Variants of a minibinder against a YopX domain protein

A loop tyrosine, flanked by other aromatic rings and by lysines and arginines, marks the site where a 92-residue helical minibinder is modelled on a YopX protein domain-containing protein from Eubacteriales. All structures and outcomes here are computed predictions, untested by experiment.

Target sequence: MGERVIMNREILFKAKRKDNGEWVEGYVVAYPSGKVEIHKISKELPDILLKCEIAPSTLCQYTGLTDKNDKKIWENDILRYSYDYDGSPFLKDGEEIKYRVGAVFWSEWRGSWAVCGRGNKKCTNNDVFKYNRNPNRTEVIGNIFDNPELLEVE

Starting binder: SRARELHDRFLELLEELNNAKDEEIMDLQMQLDAVIAEMNMTEEEKDVLEDRVDWFAEDVFDDEKEEAQELFDNMKEIVDNQLAKDEAEEAQ

Predicted starting complex, target first:
Amino acid sequence: MGERVIMNREILFKAKRKDNGEWVEGYVVAYPSGKVEIHKISKELPDILLKCEIAPSTLCQYTGLTDKNDKKIWENDILRYSYDYDGSPFLKDGEEIKYRVGAVFWSEWRGSWAVCGRGNKKCTNNDVFKYNRNPNRTEVIGNIFDNPELLEVE
Amino acid sequence: SRARELHDRFLELLEELNNAKDEEIMDLQMQLDAVIAEMNMTEEEKDVLEDRVDWFAEDVFDDEKEEAQELFDNMKEIVDNQLAKDEAEEAQ
Repeated sequence: MGERVIMNREILFKAKRKDNGEWVEGYVVAYPSGKVEIHKISKELPDILLKCEIAPSTLCQYTGLTDKNDKKIWENDILRYSYDYDGSPFLKDGEEIKYRVGAVFWSEWRGSWAVCGRGNKKCTNNDVFKYNRNPNRTEVIGNIFDNPELLEVE
Repeated sequence: SRARELHDRFLELLEELNNAKDEEIMDLQMQLDAVIAEMNMTEEEKDVLEDRVDWFAEDVFDDEKEEAQELFDNMKEIVDNQLAKDEAEEAQ
């Protein structure tokens, strides 16, 4: 039932609409004027393209990965993550799983999506793809726009 | 032995990472990943150990000494146990 693969890897963006602040998903069109829209195909009308002007500062790219709940992981999502999970190899009986919380960002140095638990984007070594080799190690708990308070947690 | 060589090299690199300058951290992580790849562990065990190294590197970068030491000790225990397992297997 899970349909997760398309022809050229799923390339999607989301952003908040300028007119109402609601998230919209689709494809980005940037105009010379500085206007940015997300374009998406209507679910109700065949071959109709819907266009939504968005706030460019809220633009998020889909990483291509899903978390432990099959929720898509986006740029600027806030992940709760650990190297451990129930039954992981080095977790002792009764030992509490330690978690970190960090926002997903594109690391230009690594050329990959990364997360850093202390918000220090220069520390680029927490590659989201490595953690997502077992999706049970990652959970989307919000994003930096709707839930900035989640990054205040140690 | 091979197992002891990998064990000793892992700890040597981990100590170097603990004292590394920021620009040295990524190279040391890559060297540690290469050592882990050769260990007699399952792929899942290797993945989890690599991610512990990544958390350790983050703590070193952020000068979180107490947290870094905790991870160092944890990873040392893991590889010490692995060496004991490997040596017992060799003895049959």

Residues cited with numbers up to 78 are the binder's, and those from 81 upward are the target's. Each mutant is made from and compared with the running best, initially the starting binder. Replacements carry forward only where stated.

Mutant 1. I25N, E50D and D59Q replace Ile25, which has no stable contact, Glu50, which grazes Lys130 and Arg133, and Asp59, salt-bridged to Arg100 and Arg118. Owing to these replacements, the modelled complex weakens. Asn25 hydrogen-bonds to Asn125 and Asp50 pairs with Lys130, but Gln59 loses the arginine bridges, which may matter more.

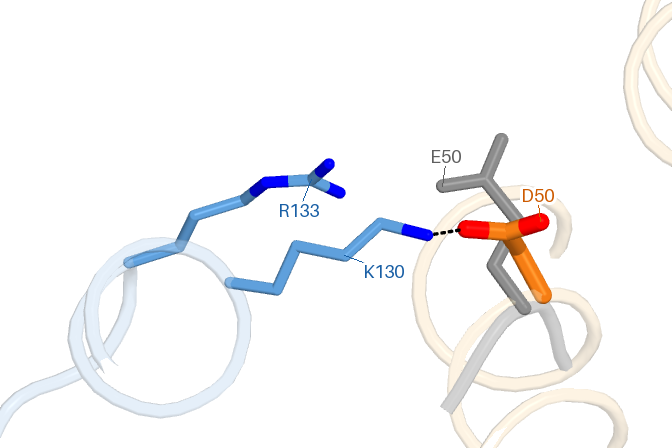
E50D beside target Lys130 and Arg133, with the old side chain gray, the new one orange and target residues blue. Each close-up shows one of several predicted models, with close polar atoms joined by dashes; the discussion ignores those that don't recur across predictions.

Mutant 2. E44I, R52H and D54S alter Glu44, against Tyr85 and Pro89; Arg52, against Tyr83, Asp84 and Phe90; and Asp54, paired with Lys130. If the binder takes these on, its engagement will likely be preserved. Ile44 touches Pro89, His52 Tyr83 and Ser54 Asn125, packing that perhaps offsets the lost salt bridges.

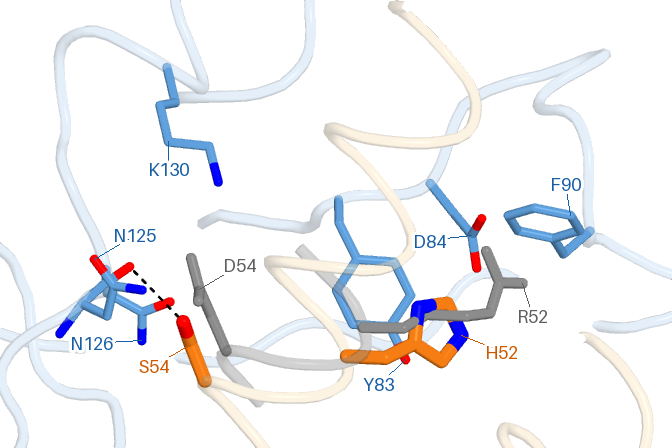
R52H and D54S with target Tyr83, Asp84, Asn125 and Lys130.

Mutant 3. E67W, L71Y and I78W replace Glu67, paired with Arg118, Leu71, against Tyr83, and Ile78, against Phe90. What they do is reduce predicted binding. Trp67 and Tyr71 meet Lys98, Trp78 only brushes Phe90, and binder helix 3 loses Pro89. The larger rings may fit poorly together.

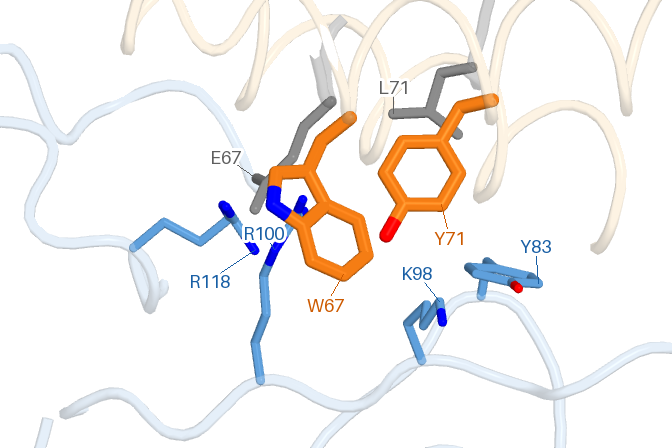
L71Y and E67W with target Tyr83, Lys98 and Arg118.

Mutant 4. D62R, E70A and L71F change Asp62, which contacts Arg118 and Asn120, Glu70, paired with Lys98, and Leu71, against Tyr83. In summary, the prediction is a neutral change. Arg62 makes only glancing contacts and Ala70 no stable ones, while Phe71 retains Tyr83. A new Asp33 bridge to Lys130 may compensate.

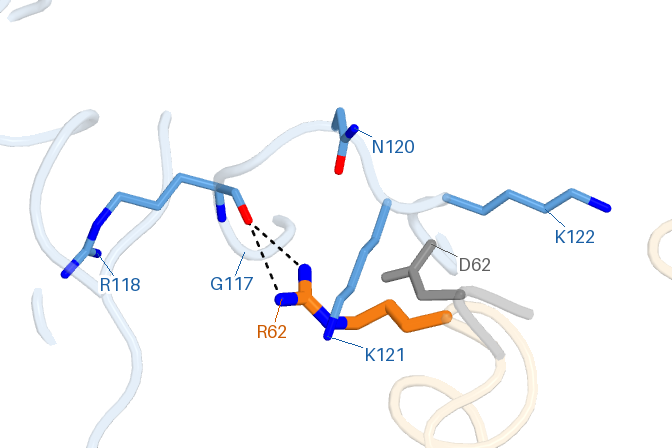
D62R with target Arg118, Asn120, Lys121 and Lys122.

Mutant 5. D62N neutralizes Asp62, which lies against Arg118 and hydrogen-bonds to Asn120. For D62N, predicted binding is higher, and this mutant becomes the running best. Asn62 rests against Lys122 and hydrogen-bonds to its backbone, while Asp22 and Asp33 gain bridges to Lys122 and Lys130. An amide can donate hydrogen bonds as well as accept them, which probably suits this loop's backbone.

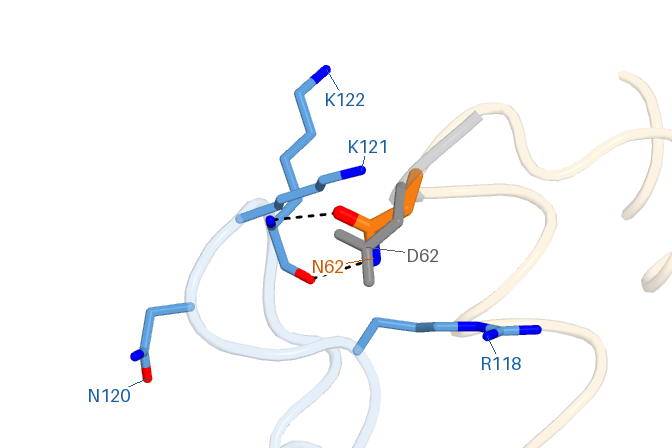
D62N with target Arg118, Asn120 and Lys122.

Mutant 6. D47S, V48G and F61L shrink Asp47, paired with Arg133; Val48, against Pro89 and Phe90; and Phe61, against Lys122, Cys123 and Thr124. Owing to this set, the modelled complex strengthens, and all are carried forward. Ser47 hydrogen-bonds to Arg133 and Arg137, Gly48 makes little contact, and Leu61 keeps the ring's partners. Smaller side chains may let the helix seat better, though no replacement can be credited alone.

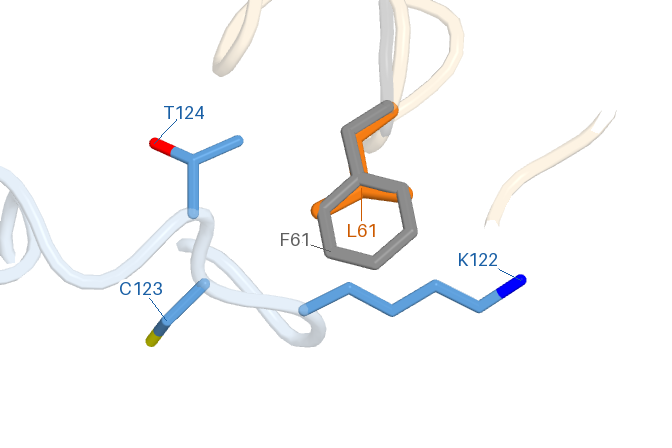
F61L with target Lys122, Cys123 and Thr124.

Mutant 7. N62Q lengthens Asn62, now touching Asn120 and hydrogen-bonded to the backbone of Lys121 and Lys122. With it, engagement will likely be impaired. Gln62 bonds to Arg118 and the Lys122 backbone, but the Lys121 bond goes and binder Glu58 loses Asn120. The shorter amide seems to match the loop better.

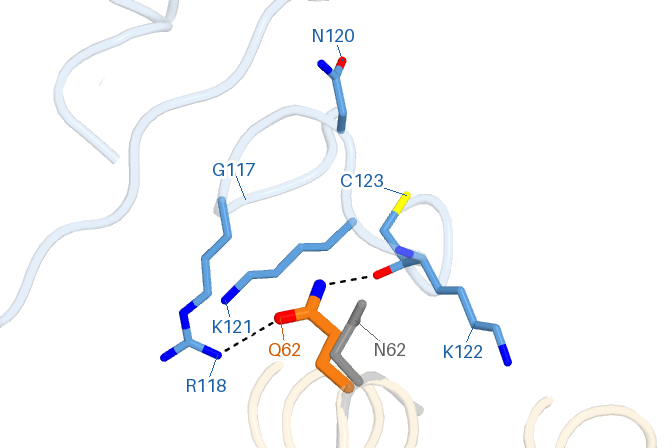
N62Q with target Arg118, Asn120, Lys121 and Lys122.

Mutant 8. E58M replaces Glu58, salt-bridged to Arg100 and hydrogen-bonded to Asn120, Asn126 and the Gly117 backbone. What E58M does, basically, is reduce predicted binding. Met58 lies against Asn120 and Cys123, but packing apparently cannot substitute for the carboxylate's polar network.

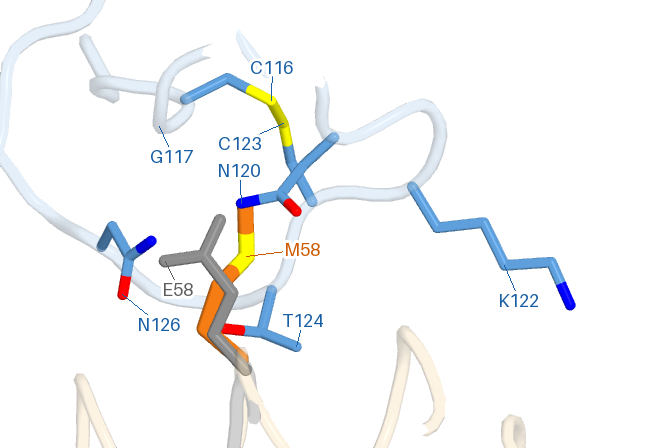
E58M with target Gly117, Asn120, Cys123 and Asn126.

Mutant 9. D51A, D54T and L61M change Asp51, against Tyr83 and Tyr131 and paired with Arg137; Asp54, against Asn126 and paired with Lys130; and Leu61, along Lys122 to Thr124. The computed verdict is an improvement, giving a new running best. Ala51 keeps the tyrosines, Thr54 touches Asn126, Lys130 and Tyr131, and Met61 retains only Lys122. Burying less charge beside aromatic rings may help, though the effects are not separated.

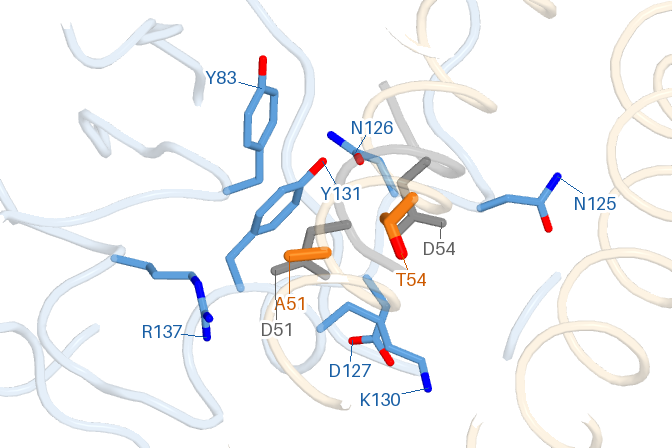
D54T and D51A with target Tyr83, Lys130, Tyr131 and Arg137.

Mutant 10. A51P, T54D and M61L replace Ala51, against the tyrosines, Thr54, against Asn126, Lys130 and Tyr131, and Met61, against Lys122. For this set, predicted binding is lower. Pro51 keeps the tyrosines, Asp54 bridges to Arg110 and Lys130 but leaves Tyr131, and Leu61 regains Cys123 and Thr124. Proline, lacking a backbone NH, may strain the helix.

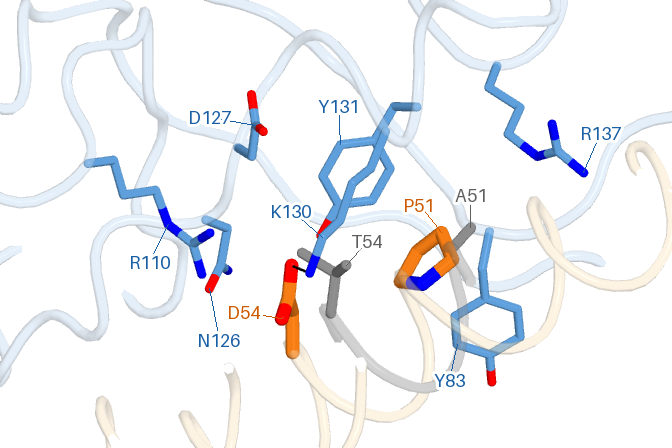
T54D and A51P with target Tyr83, Arg110, Lys130 and Tyr131.

Mutant 11. I25Y, D33R and M61Y alter Ile25, now against Asn125, Asp33, paired with Lys130, and Met61, against Lys122. As a result, the modelled complex weakens. Tyr61 keeps Lys122, but Tyr25 loses stable contact and Arg33 brings positive charge near Lys130. Lost packing and repulsion plausibly both contribute.

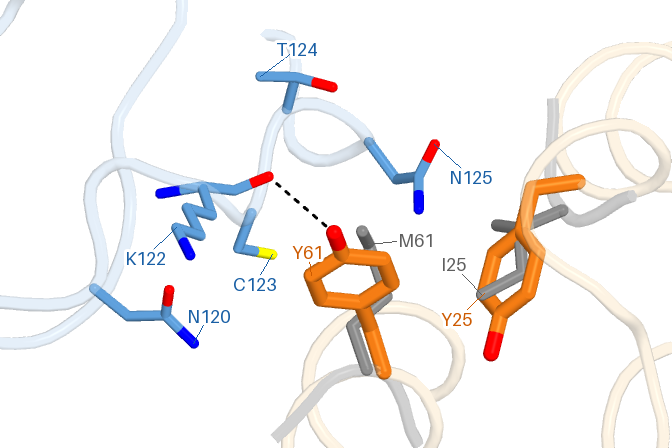
M61Y and I25Y with target Lys122 and Asn125.

Mutant 12. M41I replaces a loop methionine that grazes Phe90. If the binder adopts it, engagement will likely be preserved. Ile41 has no stable contact, and binder Leu49 now meets Phe90, suggesting that position 41 is peripheral.

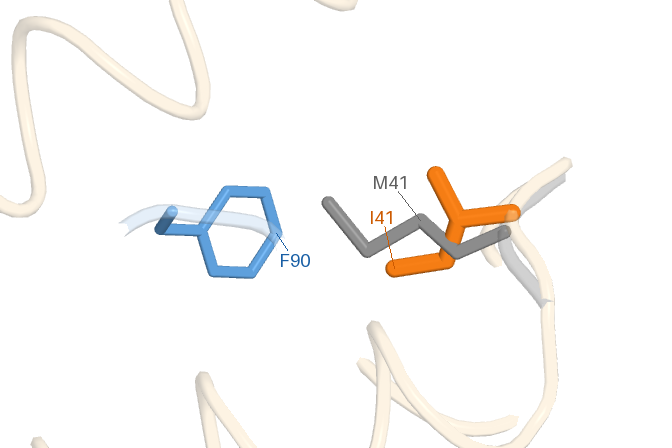
M41I with target Phe90.

Mutant 13. E70R reverses the charge of Glu70, paired with Lys98. What it does is leave predicted binding about as it was. Arg70 sits near the like-charged Lys98, and Glu67 loses a bridge to Arg100. These pairs may be too exposed to water to contribute much.

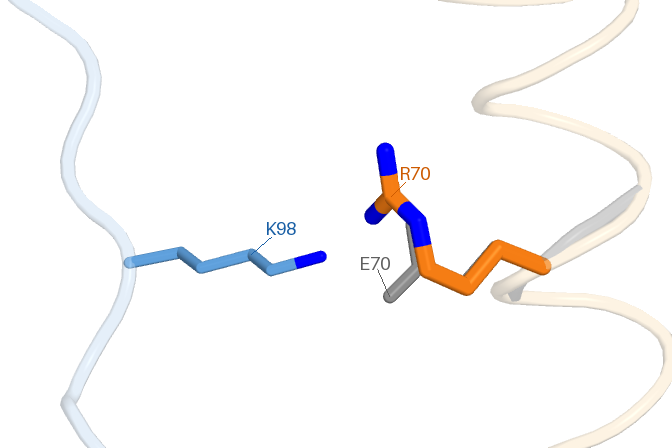
E70R with target Lys98.

Mutant 14. I78A trims Ile78, which rests against Phe90. The summary for I78A is a neutral change in the model. Ala78 still reaches the ring, so bulk here appears unnecessary.

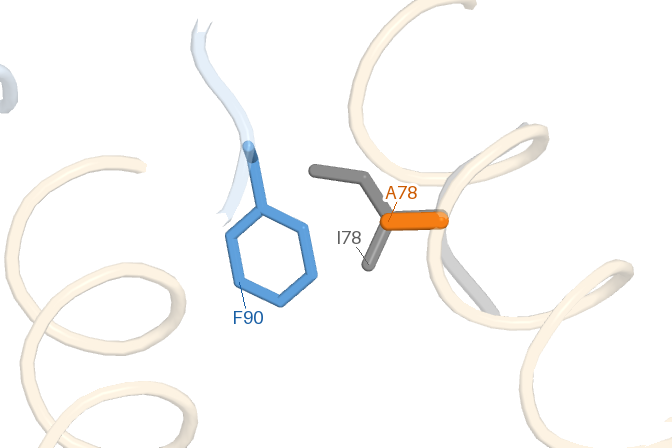
I78A with target Phe90.

Mutant 15. L49P, N62F and E70R replace Leu49, which brushes Phe90; Asn62, bonded to the Lys121 and Lys122 backbone; and Glu70, paired with Lys98. For this combination, predicted binding is far lower. The binder cannot be placed reliably, so its contacts are unknown. Since E70R alone is tolerated, suspicion falls on the helix proline, the lost amide, or both.

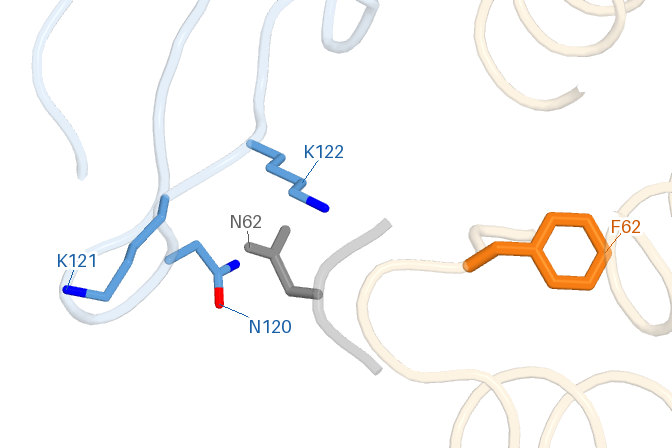
N62F laid onto the running best's pose, with target Asn120, Lys121 and Lys122.

Mutant 16. E23D, E44I and E45Q change Glu23, which grazes Trp109; Glu44, which contacts Tyr85, Pro89, Asn134 and Arg137; and Glu45, against Pro89 and Phe90. With these, the modelled complex holds about as before. Asp23 and Gln45 keep their contacts, while Ile44 retains only Pro89, so the polar bonds at 44 seem dispensable.

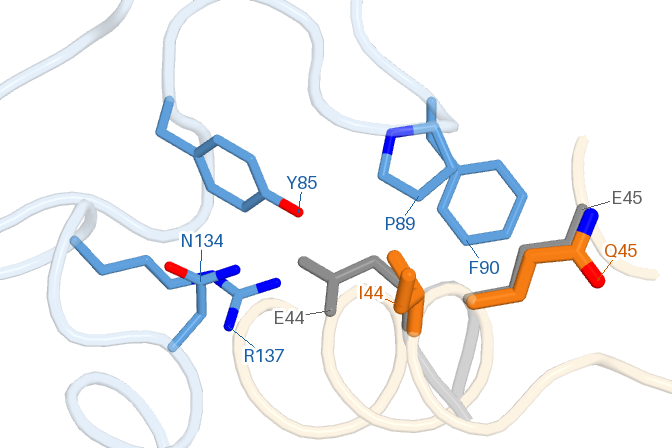
E44I and E45Q with target Tyr85, Pro89, Phe90 and Arg137.

Mutant 17. M26W, S47Q and W55G replace Met26, against Trp109 and Arg110; Ser47, contacting Arg133 and Arg137; and Trp55, nestled among Tyr81 to Tyr83, Lys98 to Arg100, and Tyr131. If the binder takes these on, engagement will likely be impaired. Trp26 keeps Arg110, Gln47 keeps Arg133, and Gly55 makes only backbone hydrogen bonds. Losing the indole's broad packing is the likeliest cause, though it is not isolated.

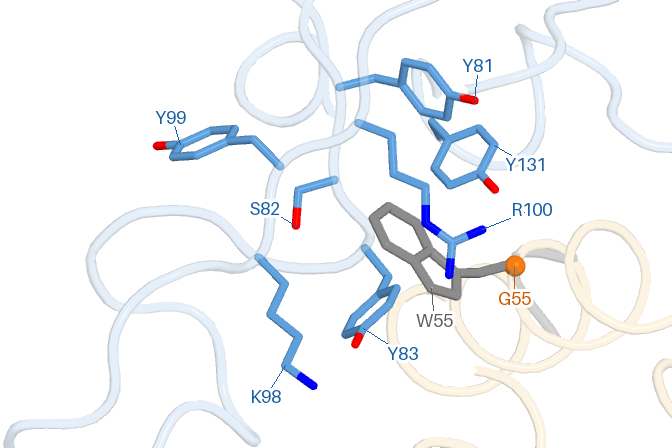
W55G with target Tyr81, Tyr83, Arg100 and Tyr131.

Mutant 18. R52D, E70D and E77K alter Arg52, against Tyr83 and Phe90 and paired with Asp84, and Glu70 and Glu77, paired with Lys98 and Lys92. What they do is sharply reduce predicted binding. The binder shifts, pairing Asp52 with Arg133, Asp70 with Arg100, and Lys77 with Asp84 and Glu95. The charge reversals probably disfavor the original placement.

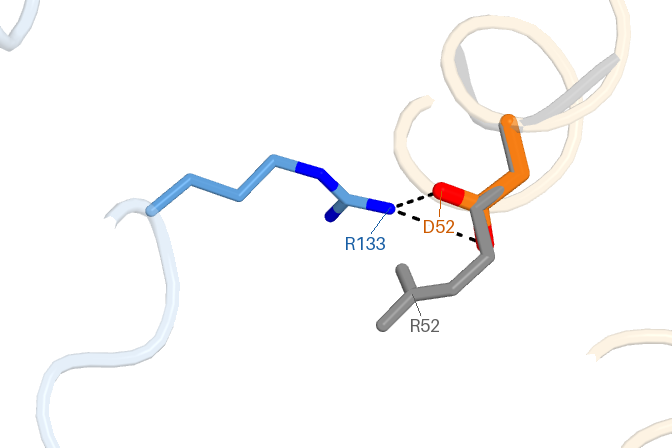
R52D with target Arg133, the earlier binder laid onto the mutant's pose.

The best design overall is mutant 9, which carries D47S, V48G, D51A, D54T, F61M and D62N relative to the start. It is predicted to bind far better than the starting binder, with a confidently modelled interface.

Final binder: SRARELHDRFLELLEELNNAKDEEIMDLQMQLDAVIAEMNMTEEEKSGLEARVTWFAEDVMNDEKEEAQELFDNMKEIVDNQLAKDEAEEAQ

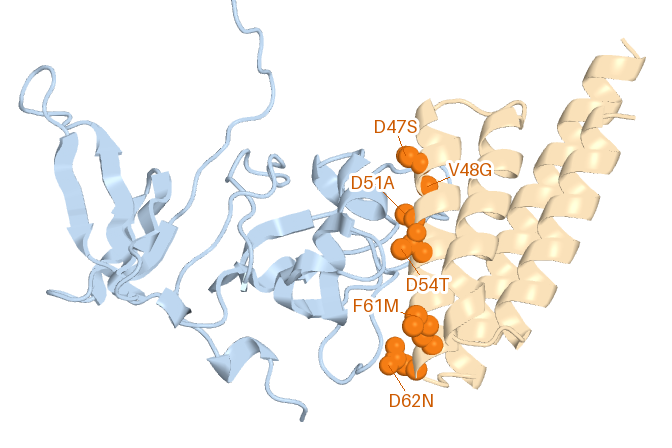
The whole final complex, with the target pale blue, the binder pale orange and side chains that differ from the start as orange spheres.

The predictions favor an interface carried by binder helix 3. Single replacements give the clearest guidance: glutamate over methionine at 58, facing Arg100, Asn120 and Asn126, and asparagine over aspartate or glutamine at 62, facing the loop backbone. Grouped replacements suggest tryptophan at 55 among the target's tyrosines, small uncharged residues at 47, 48, 51 and 54, and methionine or leucine at 61. Around this core, the favored design pairs Asp33 with Lys130, Arg52 with Asp84, Asp59 with Arg100 and Glu77 with Lys92.

Positions 41, 44, 45 and 70 appear tolerant, and alanine suffices at 78. The combinations that fare poorly argue against prolines in helix 3, several large aromatics together on helix 4, and charge reversals at 33 or jointly at 52 and 77.